The starting design is an 80-residue minibinder that lays two helices against a carrier domain-containing protein from Streptomyces. Nothing here was tested at the bench: the structures and all effects on binding are a model's predictions.

Target: MEAQEEIERWVLSVCEKIGLRAADVNADFFEAGGNSLAAMKIISQAEETFGEDALPPDDLFSRSTVREIAACILANSGRAPVTSES

Starting binder: SEIELEFYFEFLDELADKIENAKDPDEIEDAEKMLDFAERKAEKFEDYINRNPEDGRGLREKLFALKAAIAALKKALKRR

This is the structural model for those sequences.
């Protein structure tokens, strides 16, 4: 029941819809066949679903596995389970 | 930032090819949504450059070209 796992499944479903071969959370978006068009599709859908700047392009280029993409979205959606600052 | 602009140009190049070969109305509508999204992001990037001129040095011309390319593709989509 982790938000991370829910977002990972969402990312996998988007990858499949786009036509990528992402078999699991260790799959790399670009090695699975993602290009600039596919990247823009997932970035725009992430913002629609999770909020503005949920998946910045620089983050996608740096951390491009499904697990990493989901972690980026979770961190940027503003509802992280752990709030470390006061 | 300069890497981010190059990403947008690569995206537009791929999208232009998709627009030329598009046959489904859903593909056309999807392309329109993608272009609207890219346009909003370009405007935000321009605002950033206006607030941070040294970070945007040399990027203003590329950004102008990007916005012009987006507008051209939106016009091409309406012809479909």
């Amino acid at each position: 029941m982790e938000a991370q796992e829910e977002i990972e499944r969402w990312v996998l479903s988007v990858c499949e819809k786009i036509g990528l071969r992402a078999a699991d959370v260790n799959a790399d978006f670009f090695e699975a066949g993602g290009n600039s068009l596919a990247a823009m599709k997932i970035i725009s859908q992430a913002e629609e679903t999770f909020g503005e700047d949920a998946l910045p392009p620089d983050d996608l280029f740096s951390r491009s596995t499904v697990r990493e993409i989901a972690a980026c979205i979770l961190a940027n959606s503003g509802r992280a389970p752990v709030t470390s600052e006061s | 930032s300069e890497i981010e602009l190059e990403f947008y140009f690569e995206f537009l190049d791929e999208l232009a090819d998709k627009i030329e070969n598009a046959k489904d109305p859903d593909e056309i509508e999807d392309a329109e949504k993608m272009l609207d999204f890219a346009e909003r992001k370009a405007e935000k990037f321009e605002d950033y450059i206006n607030r941070n001129p040294e970070d945007g040095r040399g990027l203003r011309e590329k950004l102008f070209a990007l916005k012009a390319a987006i507008a051209a593709l939106k016009k091409a989509l309406k012809r479909r």

On the binder's first helix, F7, Y8 and F11 gather around target M40, with F7 also reaching target S36, A39, I43, P57 and F61. On the second, M34 and F37 also cover M40, while binder K41 and K44 form salt bridges to the target's acidic E47, E52 and D53. Mutations always refer to the binder, and each variant is made from the current lead, initially this design.

Q: Is the I3V, K41E variant predicted to bind less well than the current lead?

A: Yes, far less well, and no reliable pose emerges. On the first helix, I3 has no steady contact to lose, but binder K41 bridges target E47 and D53. A glutamate there probably turns attraction into repulsion, though the mutations are not tested separately.

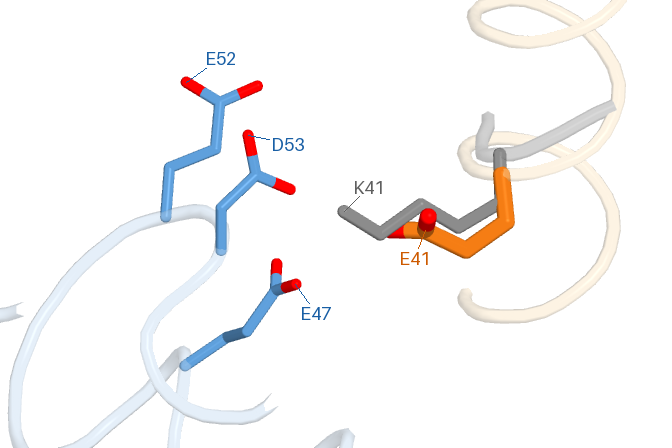
K41E near target E47, E52 and D53, with the variant overlaid on the earlier pose (old side chain gray, new orange, target residues blue). Throughout, dashed lines are the polar contacts of just the one model drawn; the text counts only contacts that most of the models share.

Q: Briefly: E10Q with F11Y, and predicted binding?

A: They impair it severely, leaving the binder's placement uncertain. In the lead, E10 hydrogen-bonds to target S36, and F11 rests on target S36, L37 and M40. Glutamine could weaken that bond, and tyrosine's hydroxyl may fit poorly against a largely greasy patch.

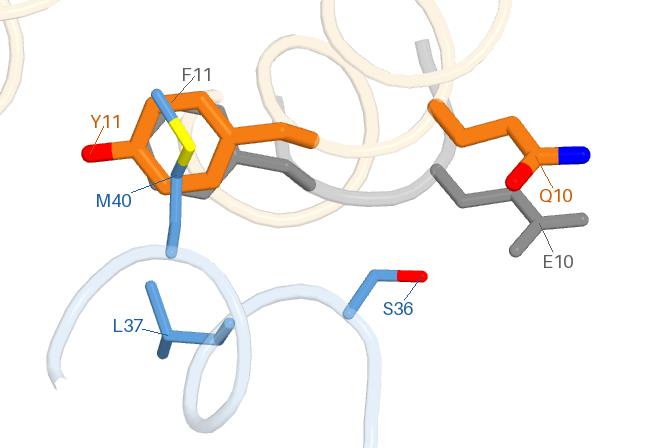
F11Y and E10Q with target S36, L37 and M40.

Q: Say whether E10D, M34I and K44R raise predicted binding.

A: They do, and this variant becomes the current lead. The shorter D10 gives up the hydrogen bond and only grazes target S36. I34 keeps methionine's contacts with target M40 and K41, and R44 keeps the salt bridge to target E52. Binder E14 gains a hydrogen bond to target N35. That bond or the stiffer isoleucine may help, but no single mutation can take the credit.

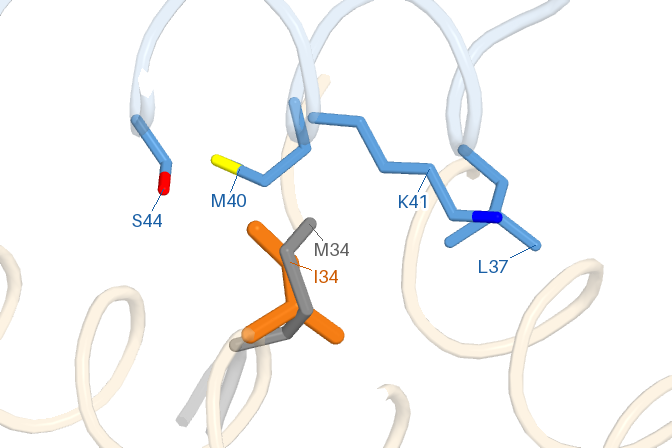
M34I with target L37, M40, K41 and S44.

Q: True or false: with S1H, Y8L and F11E, the binder is no longer expected to bind as well as the current lead.

A: True, by a wide margin, with no dependable pose. S1, at the chain's tip, only brushes target D58, whereas Y8 and F11 both cover target M40. Removing two rings and putting a charge beside target L37 and M40 plausibly spoils the hydrophobic core.

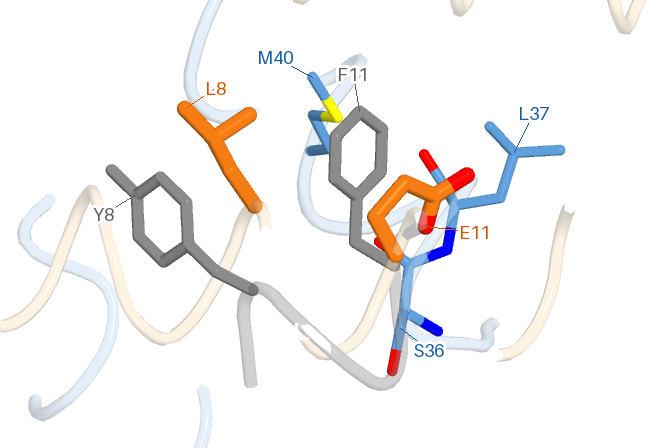
F11E and Y8L with target S36, L37 and M40.

Q: Do E14Y and R44K make the modelled binder stickier?

A: No, much less sticky, and its position becomes unclear. Lysine at binder position 44 already bridged target E52 in the starting design, so suspicion falls more on Y14, a bulky ring replacing the hydrogen-bond partner of target N35.

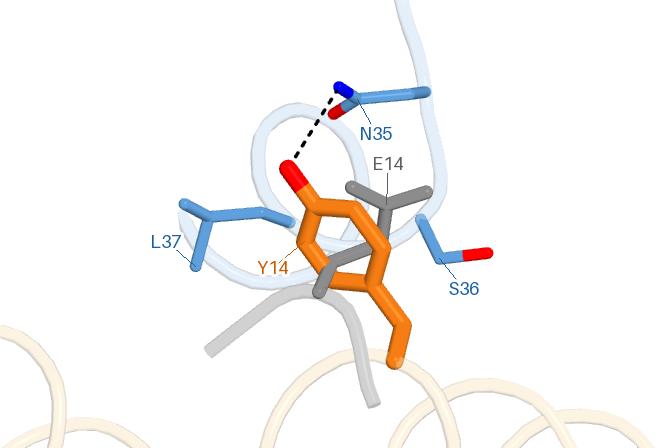
E14Y with target N35, S36 and L37.

Q: Tell me if I34D and F37Y compromise predicted binding.

A: Yes, badly, and the model cannot settle on a pose. Binder I34 lies against target M40 and K41, and binder F37 spans target M40, I43, S44 and E47. Burying a carboxylate or an extra hydroxyl near that methionine is likely to be costly.

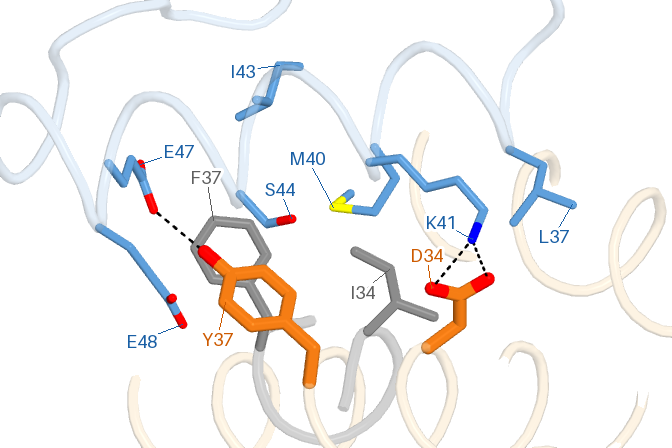
F37Y and I34D with target L37, M40, K41, I43, S44, E47 and E48.

Q: Is the E4V, Y8R, I34M variant predicted to bind less well than the current lead?

A: Yes, far less well, with no trustworthy pose. Methionine at 34 was accommodated in the starting design. That makes the other two likelier causes: valine shortens the side chain touching target P57, and arginine puts a charge where a ring met target M40.

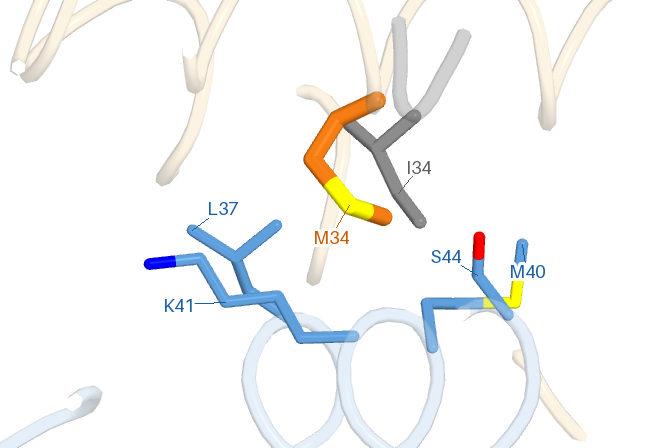
I34M with target L37, M40, K41 and S44.

Q: Briefly: D10E with L15F, and predicted binding?

A: They impair it greatly. On the first helix, F15 leans on target L37, which leucine only grazed, and Y8 reaches target P57. However, E10 makes no steady contact, F7 loses target S36, and E14 loses its hydrogen bond to target N35. The added bulk may nudge the helix out of place.

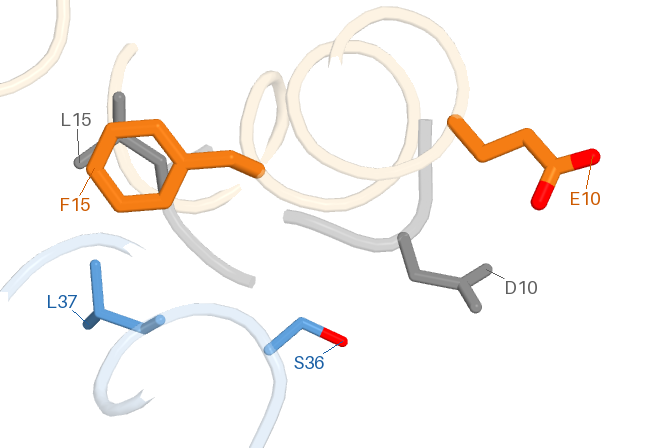
L15F and D10E with target S36 and L37.

Q: Say whether S1G and F37H raise predicted binding.

A: They don't; they lower it sharply, and no convincing pose remains. S1 hardly meets the target, so the probable cause is histidine, smaller and more polar than the phenylalanine covering target M40 and I43.

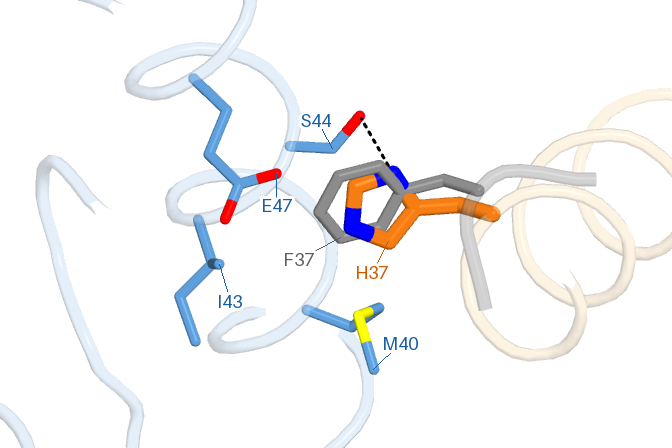
F37H with target M40, I43, S44 and E47.

Q: True or false: with E14K and K41Q, the binder is no longer expected to bind as well as the current lead.

A: True, it should bind less well. K14 still touches target N35 but without the hydrogen bond. Neutral Q41 loses both salt bridges and only skims target E47, and F7 slips off target I43. New links from D10 to target S36 and from R44 to target E47 apparently fail to compensate.

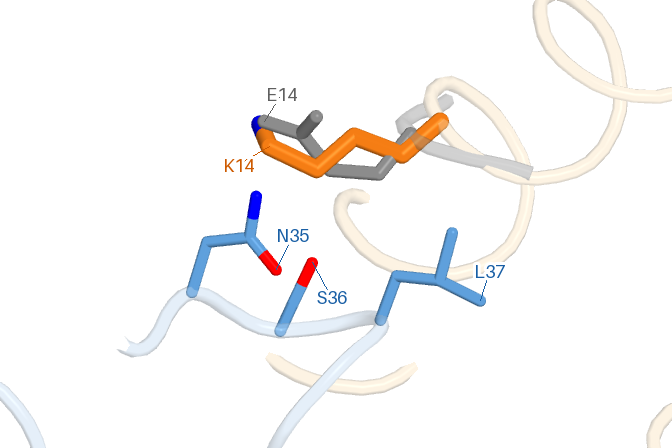
E14K with target N35, S36 and L37.

Q: Do S1T and E14I make the modelled binder stickier?

A: No, much less sticky. T1 brushes target D58 just as serine did. I14 touches more residues, target N35, S36 and L37, but its side chain cannot hydrogen-bond, and binder K18 now sits near the likewise positive target K41. Wider packing seems a poor substitute for a polar partner here.

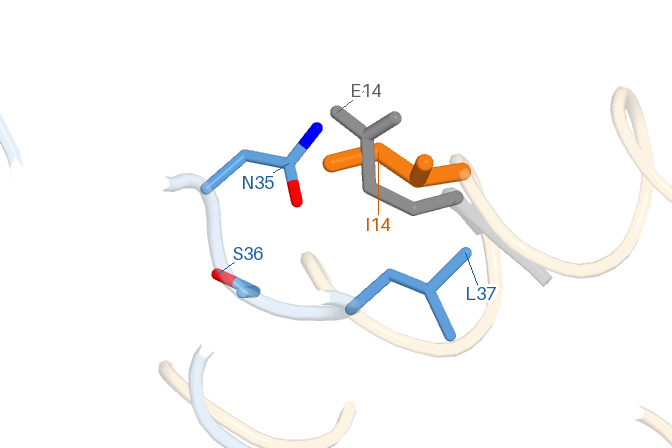
E14I with target N35, S36 and L37.

Q: Tell me if E4L and Y8R compromise predicted binding.

A: Yes, severely. E4 touched target P57 and Y8 touched target M40, but neither replacement holds a steady contact, and F7 also loses P57. Removing the charge repulsion between E4 and target D58 seemingly cannot offset so much lost packing.

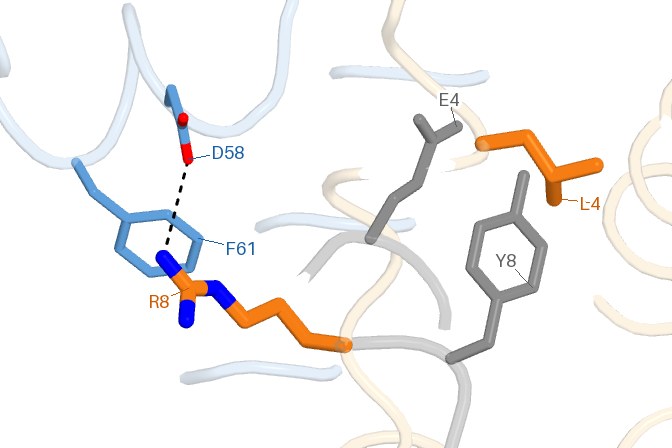
E4L and Y8R near target D58 and F61, with the old binder overlaid on the new pose.

Q: Is the F11Y, E14D variant predicted to bind less well than the current lead?

A: Yes, far less well, and the pose is unresolved. Tyrosine again brings a hydroxyl to the patch around target L37 and M40, while aspartate keeps the charge but may be too short to reach target N35.

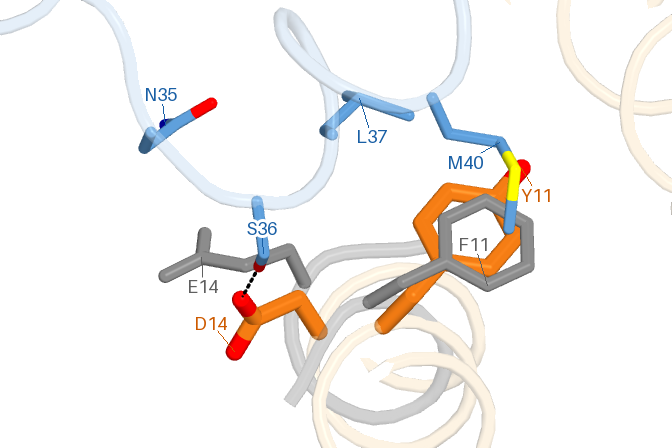
F11Y and E14D with target N35, S36, L37 and M40.

Q: Briefly: F11W with E14R, and predicted binding?

A: They impair it heavily, leaving no credible pose. Tryptophan may be too large for F11's place against target S36, L37 and M40, and arginine reverses the charge facing target N35. Either could be responsible.

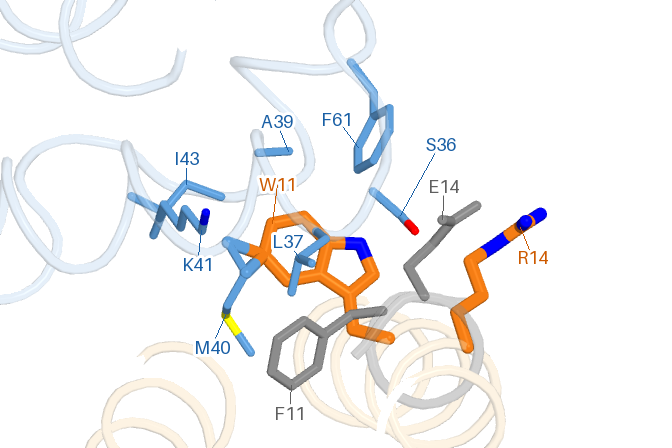
F11W and E14R with target S36, L37, A39, M40, K41, I43 and F61.

Q: Say whether I3T and D10N raise predicted binding.

A: They don't; they lower it. Like their predecessors, T3 only grazes target D58 and N10 only grazes target S36. E14 even gains hydrogen bonds to the backbone of target S36 and L37, and E4 no longer sits close to D58. The contacts do not explain this loss.

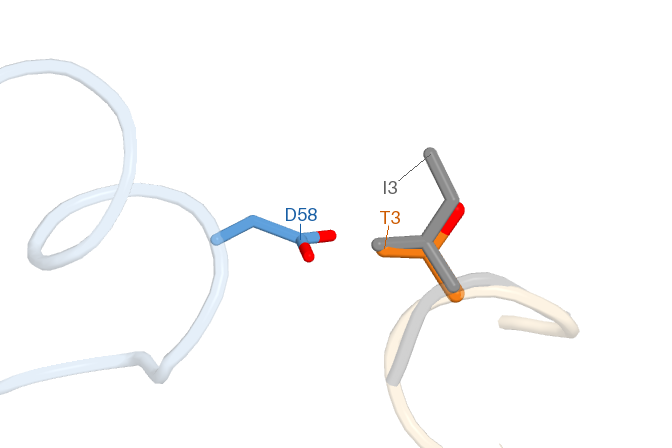
I3T with target D58.

Q: True or false: with E4R and Y8F, the binder is no longer expected to bind as well as the current lead.

A: False; it is predicted to bind better and becomes the current lead. R4 only lightly touches target P57 and D58, but replaces a negative charge beside that aspartate with a positive one. F8 stays on target M40 without tyrosine's hydroxyl. Both changes suit their surroundings, though their contributions cannot be separated.

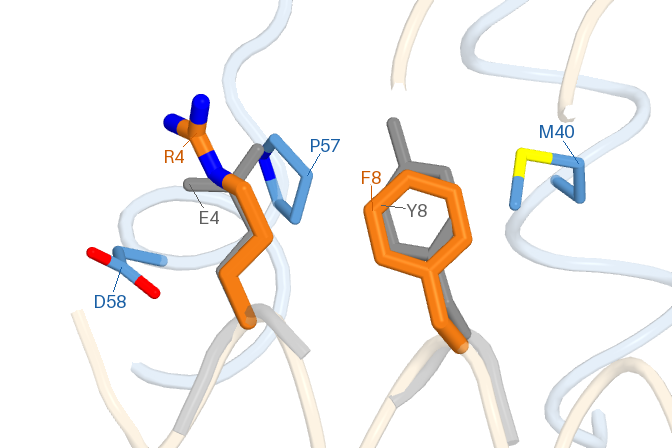
E4R and Y8F with target M40, P57 and D58.

Q: Do I3F and E6N make the modelled binder stickier?

A: Yes, stickier, and both are kept. I3 only brushed target D58 and F61, whereas F3 lies against target P57, D58 and F61, and R4 now settles onto P57. Position 6 on the same helix has no steady contact before or after, so the larger ring is the likelier, though unproven, source of the gain.

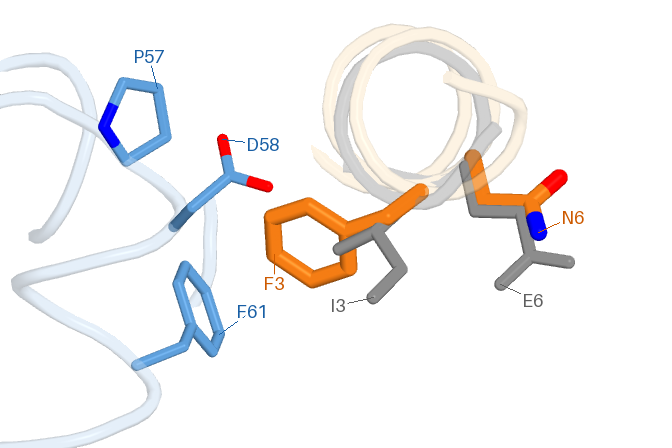
I3F and E6N with target P57, D58 and F61.

That variant is the best overall, carrying I3F, E4R, E6N, Y8F, E10D, M34I and K44R. It is predicted to bind far better than the starting design, with a confidently modelled interface in which R4 forms a salt bridge to target D58.

Final binder: SEFRLNFFFDFLDELADKIENAKDPDEIEDAEKILDFAERKAERFEDYINRNPEDGRGLREKLFALKAAIAALKKALKRR

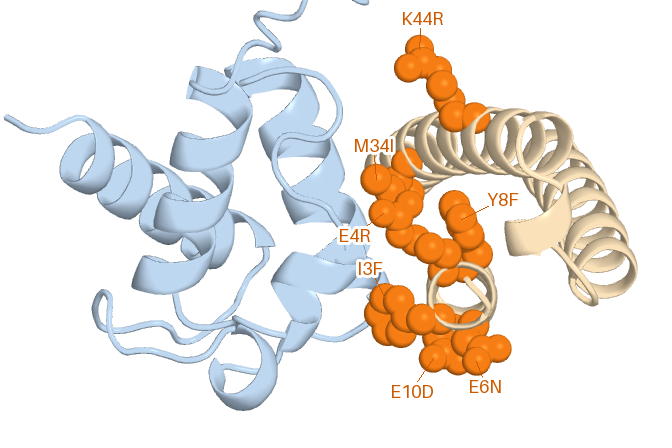
The final complex, with the target pale blue, the binder pale orange and the side chains that differ from the start as orange spheres.

For this target, the predictions favor a hydrophobic core around its M40, built from binder F7, F8, F11, I34 and F37, and extended by F3 toward target P57 and F61. At the rim, they favor positive side chains facing the target's acids: binder R4 for D58, K41 for E47 and D53, and R44 for E52. Binder position 14 does best as glutamate, hydrogen-bonded to target N35.

Because the mutations came in groups, the cautions are inferences. The predictions argue against charges at binder positions 8, 11 and 34, swapping F11 or F37 for other rings, adding bulk at 15, replacing E14, and removing the positive charge at 41.